# Substitutions in a minibinder against trans-aconitate 2-methyltransferase

The binder covered a patch of bacterial trans-aconitate 2-methyltransferase formed by strands and their adjoining loops. This surface offered exposed backbone groups and a cluster of valine, alanine and proline side chains, bordered by arginines and an aspartate. All structures and changes in binding described here came from computation, not measurement.

Target sequence: MADWDPAQYLKFEDQRARPAIDLLGRVDLTAPGDIVDLGCGAGNITRLVAQRFPGRGIVGVDSSPEMLAQARAALPGARFVEGDIARVAPSAPPALIFSNAALHWLDDHQALFPALLGRLAAGGVLAVQMPRNHGAPSHAAMVEASRLPRFRDKLAAVVRESPVAAPAAYYEMLAPHAARLDIWETEYLHVLEGANPVVEWTKGTALRPLLAALDEHERAEFLEEYGGRVAAAYPKAADGKTPFPFRRSFLVATAR

Starting binder, 86 residues: MERVKLLTREYGNYTLDFYQYTNPEAEPPQAQIEVEVRDKETGKLVKVVYKEIQVDKPDDLDLREREDFKENIEEIYEAAVKLLES

In the starting model, the binder's fourth strand paired with the target backbone through V48 and Y50, while Q30, A31 and Q32 on its third strand hydrogen-bonded along target residues P76 to F80. Each trial was made on, and compared with, the best design up to that point, called the working design.

## Trial 1: L45Q

Binder L45, in a loop, formed a hydrogen bond through its backbone to target R87. L45Q was predicted to yield a much tighter binder and was carried forward. Q45 made the same backbone bond, so the contacts did not explain the gain.

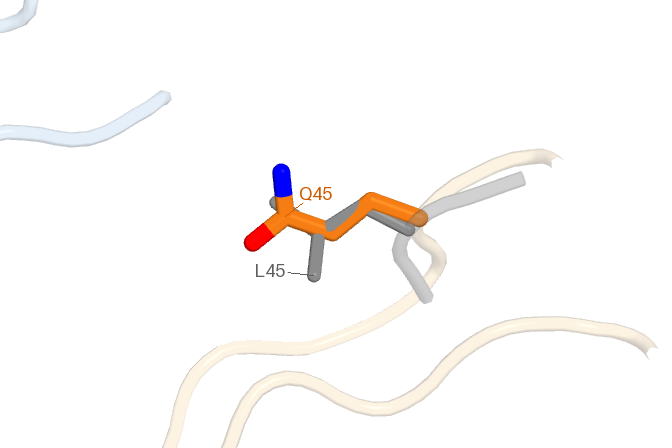
L45Q, with no target residue near enough to draw; close-ups show the old side chain in gray, the new one in orange and target residues in blue. The close-ups each come from a single predicted structure, whose polar contacts are dashed; the text counts only contacts that most of the models share.

## Trial 2: L83N

L83, on the binder's helix, grazed target A89, P90 and R119. In the model, L83N disfavored binding, and it was not kept. N83 made no persistent contact with the target, suggesting that the shorter, polar side chain gave up a little nonpolar contact without finding a partner in this setting.

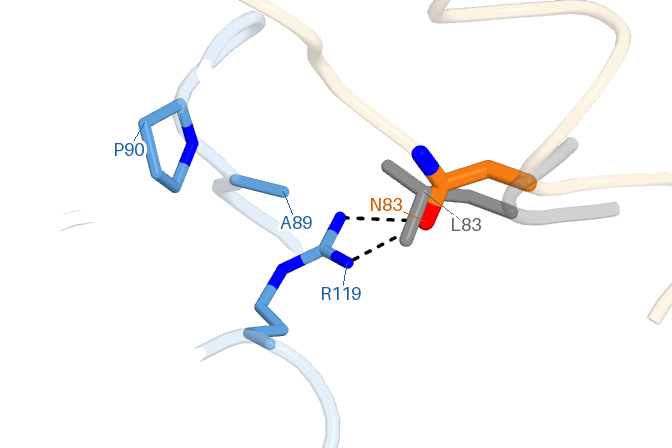
L83N beside target A89, P90 and R119.

## Trial 3: E52D

E52, on the binder's fourth strand, rested against target V59 and R79, close to the like charge of target D34. Introducing E52D sharply decreased predicted affinity, and the glutamate was retained.

D52 formed a salt bridge with R79 but remained near D34 and no longer reached V59. The hydrogen bonds from binder Q32 to the backbone of target F80 and from the backbone of binder I53 to R79 also disappeared. The shorter side chain probably sacrificed packing and disturbed neighboring bonds, at a cost the salt bridge could not cover.

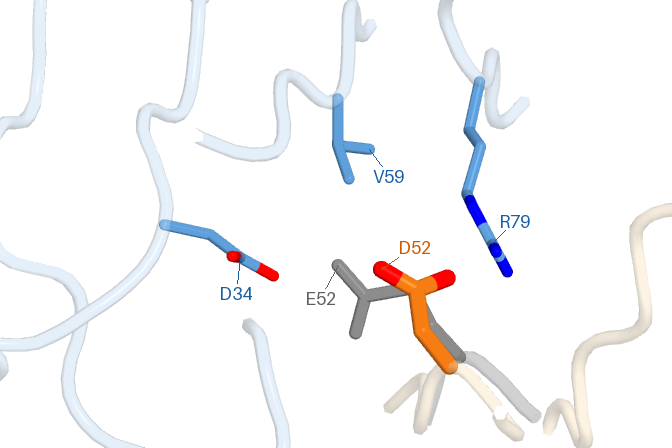
E52D with target D34, V59 and R79.

## Trial 4: Q45Y, V48M and I53W

Binder loop residues Q45 and I53 bonded through their backbones to target R87 and R79, respectively. V48, on the fourth strand, paired with the backbone of target R87 and A89 and lay against V88. The computed outcome for Q45Y, V48M and I53W together was a large loss, and the set was discarded.

The variant could not be placed reliably on the target. All three side chains had grown, which may have crowded the closely paired backbones, but none could be blamed individually.

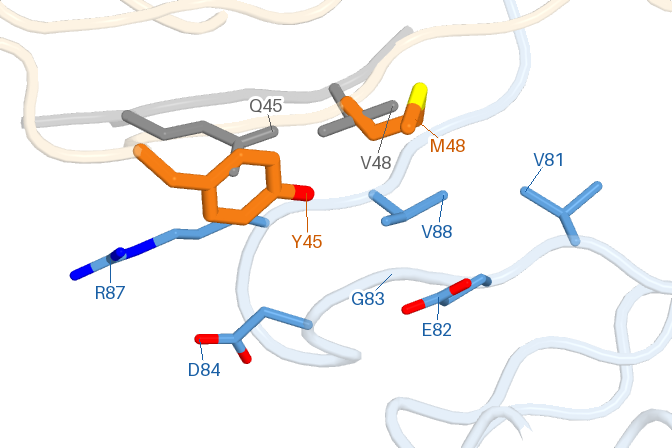
V48M and Q45Y near target V81, E82, G83, D84, R87 and V88.

## Trial 5: E34T, I53V and L83Y

E34, on the binder's third strand, brushed target V81 and E82. Binder I53 made its backbone bond to target R79, and L83 lightly met target A89, P90 and R119. Together, E34T, I53V and L83Y yielded a binder predicted to be roughly equivalent to the working design, which stayed in place.

Y83 packed against A89 and R119 and hydrogen-bonded to the P90 backbone. However, T34 and V53 had no lasting contacts, and the bond from binder Q32 to target F80 was lost. Gains and losses may have canceled.

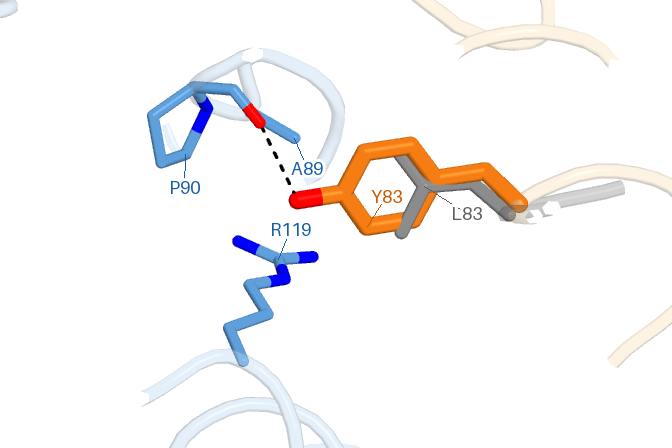
L83Y against target A89, P90 and R119.

## Trial 6: A79E

A79, on the binder's helix, sat against target S91. A79E was predicted to disfavor binding and was dropped. E79 still touched S91 but gained no polar bond. The contacts gave no clear reason, although partly burying an unpaired charge could have been costly.

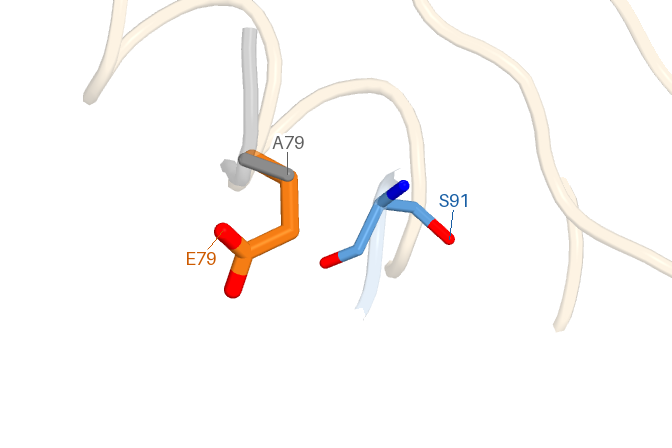
A79E next to target S91.

## Trial 7: K47L

K47, on the binder's fourth strand, leaned on target R87 and lay near the like charge of target R119. Introducing K47L increased modelled affinity, and this variant became the working design. L47 made only glancing contact with target R87 and A89, so the benefit probably came from removing a positive charge near the arginines rather than from new packing.

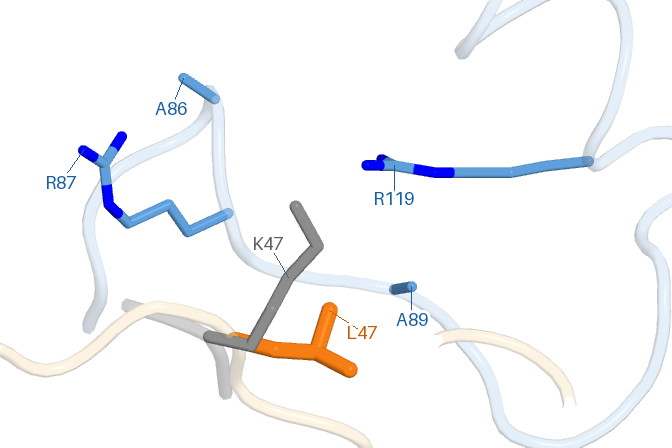
K47L with target A86, R87, A89 and R119.

## Trial 8: D59S

D59, in a binder loop, had no regular contact with the target. The predicted outcome for D59S was essentially a wash, and it was not adopted. S59 likewise stayed clear of the target, consistent with a position that contributed little to the interface.

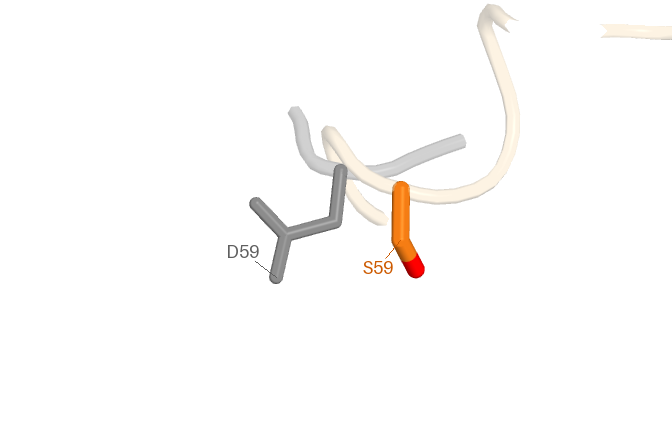
D59S, with no target residue within drawing distance.

## Trial 9: Y50Q, E52Y and L83V

Y50, on the binder's fourth strand, nestled among target V59, V81, V88, A89 and P90, while its backbone bonded to A89 and S91. Binder E52 lay on target V59 and R79, and L83 skimmed target A89, P90 and R119. Combined, Y50Q, E52Y and L83V were predicted to yield a far looser binder and were rejected.

No dependable bound arrangement emerged. Replacing an aromatic ring with a polar amide in the nonpolar cluster was a plausible cause, though the other substitutions may have contributed.

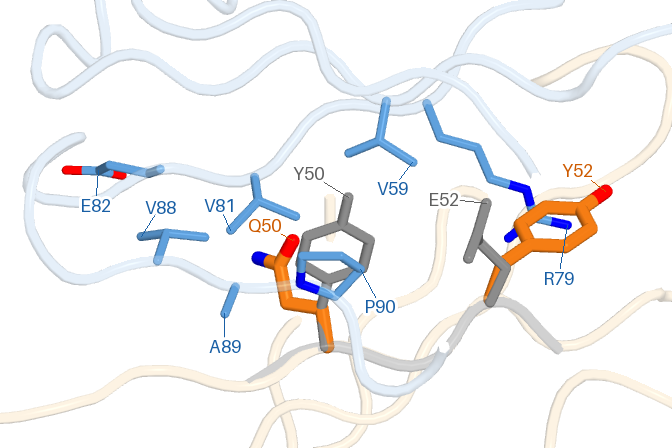
Y50Q and E52Y, overlaid on the earlier design's pose, with target V59, R79, V81, E82, V88, A89 and P90.

## Trial 10: Q45L

Binder Q45 bonded through its backbone to target R87. Q45L, which restored the starting residue, had a roughly neutral influence on computed binding, and glutamine was kept. L45 made the same bond. The large gain of trial 1 was thus not mirrored on reversal. The intervening K47L may have altered this position's importance, but the contacts did not resolve the discrepancy.

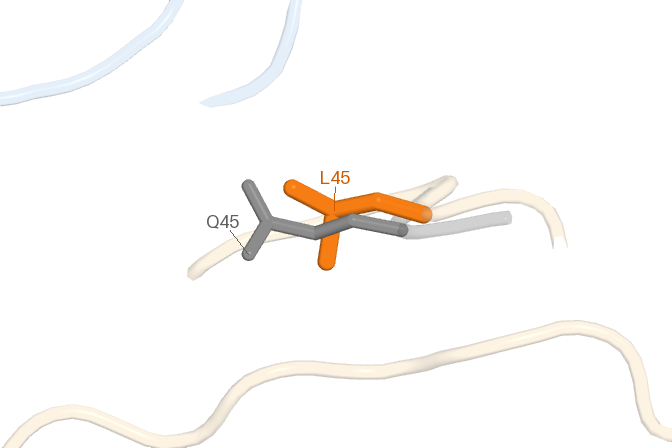
Q45L, with no target residue close enough to show.

## Trial 11: N23A

N23, on the binder's second strand, made slight contact with R72 in a target helix. Introducing N23A decreased predicted affinity, so the asparagine remained. A23 no longer held that contact. So faint an interaction was an uncertain explanation, and an effect on the binder's own structure was also possible.

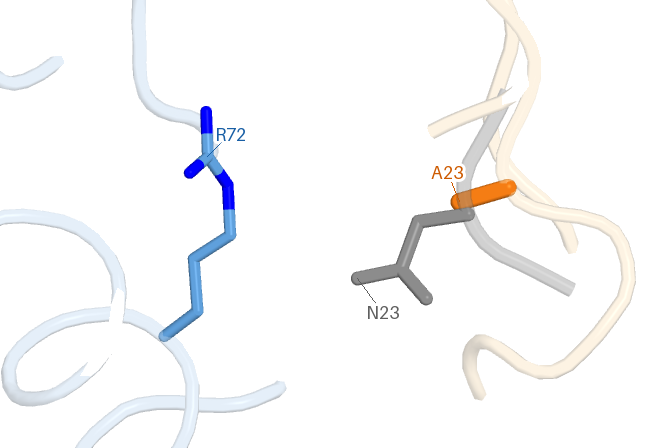
N23A near target R72.

## Trial 12: E52Q

Binder E52 packed against target V59 and R79, near the negative charge of D34. Relative to the working design, the modelled outcome for E52Q was about even, and it was not taken forward.

Q52 preserved the packing, shed the charge and hydrogen-bonded to R79. Alongside E52D, this suggested that reaching V59 mattered more than the charge at this position.

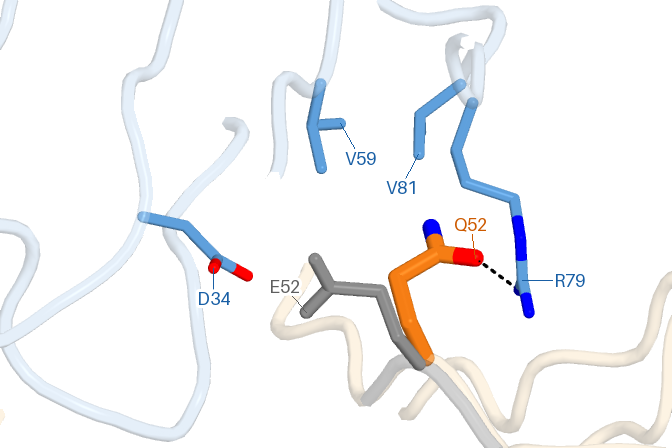
E52Q with target D34, V59, R79 and V81.

## Trial 13: Y50F, E52L and L83N

Binder Y50 occupied the target's nonpolar cluster, E52 lay across target V59 and R79, and L83 sat at the fringe of target A89, P90 and R119. Y50F, E52L and L83N jointly yielded a tighter binder in the prediction, and all were carried forward.

F50 kept the tyrosine's packing and backbone bonds, suggesting that the hydroxyl was dispensable. L52 covered V59 and R79 without placing a charge near D34, and N83 hydrogen-bonded to R119. Binder K51 gained contact with target S91, while binder V48 lost its packing against target V88. A better match to the nonpolar surface may have helped, but no substitution could be credited alone. L83N by itself had been unfavorable in trial 2, so its role appeared to depend on context.

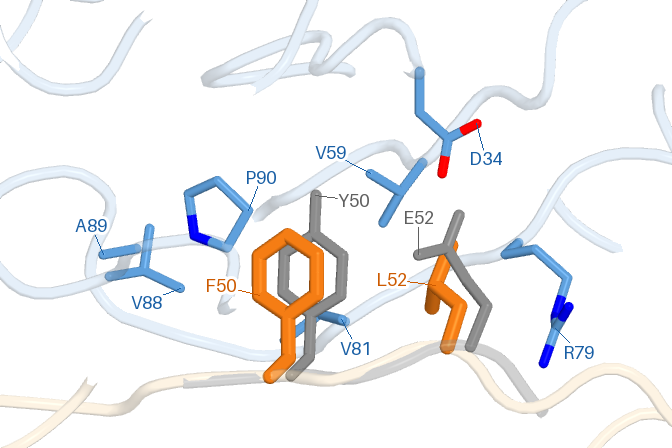
Y50F and E52L with target D34, V59, R79, V81, V88, A89 and P90.

## Trial 14: Y21V

Y21, on the binder's second strand, had no sustained contact with the target. Y21V had little influence on predicted binding and was not retained. V21 also made no steady contact, as expected for a position outside the interface.

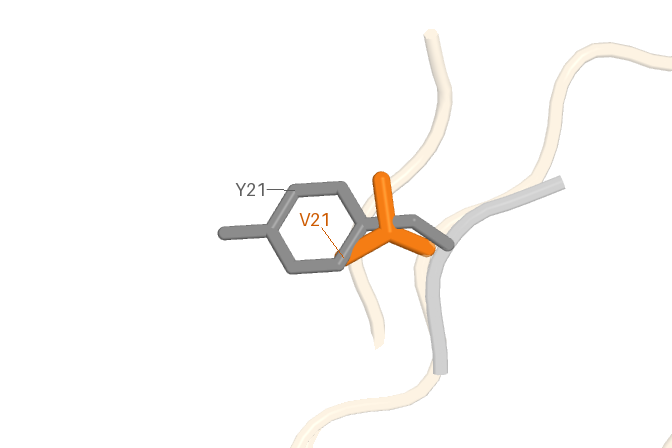
Y21V, with no target residue near enough to appear.

## The best design

The best design came from trial 13 and carried L45Q, K47L, Y50F, E52L and L83N. It was predicted to bind far better than the starting binder, and its interface was modelled with confidence.

Final sequence: MERVKLLTREYGNYTLDFYQYTNPEAEPPQAQIEVEVRDKETGKQVLVVFKLIQVDKPDDLDLREREDFKENIEEIYEAAVKNLES

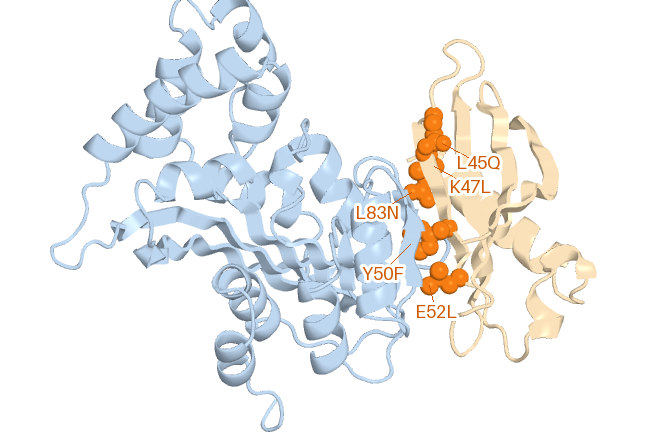
The whole final complex, with the target in pale blue, the binder in pale orange and side chains that differ from the start as orange spheres.

## What the predictions favored at this surface

The modelled interface rested on backbone pairing of binder V48 and F50 with target R87, A89 and S91, supported by bonds from binder Q30, A31, Q32 and I53 to target A78, R79 and F80. The predictions favored an aromatic ring at binder position 50, set among target V59, V81, V88, A89 and P90. Position 52 suited a side chain able to reach target V59 and R79, as leucine, glutamine and glutamate did. Leucine was preferred to lysine at position 47, near the target's arginines, and alanine to glutamate at position 79, against target S91. Asparagine at position 23 fared better than alanine, whereas the preferences at positions 45 and 83 varied with the rest of the sequence.

The predictions argued against a short acidic residue at binder position 52 and a positive charge near target R119. With less certainty about the individual culprit, they also disfavored enlarging positions 45, 48 and 53 together, and the combination that replaced the ring at position 50 with a polar side chain.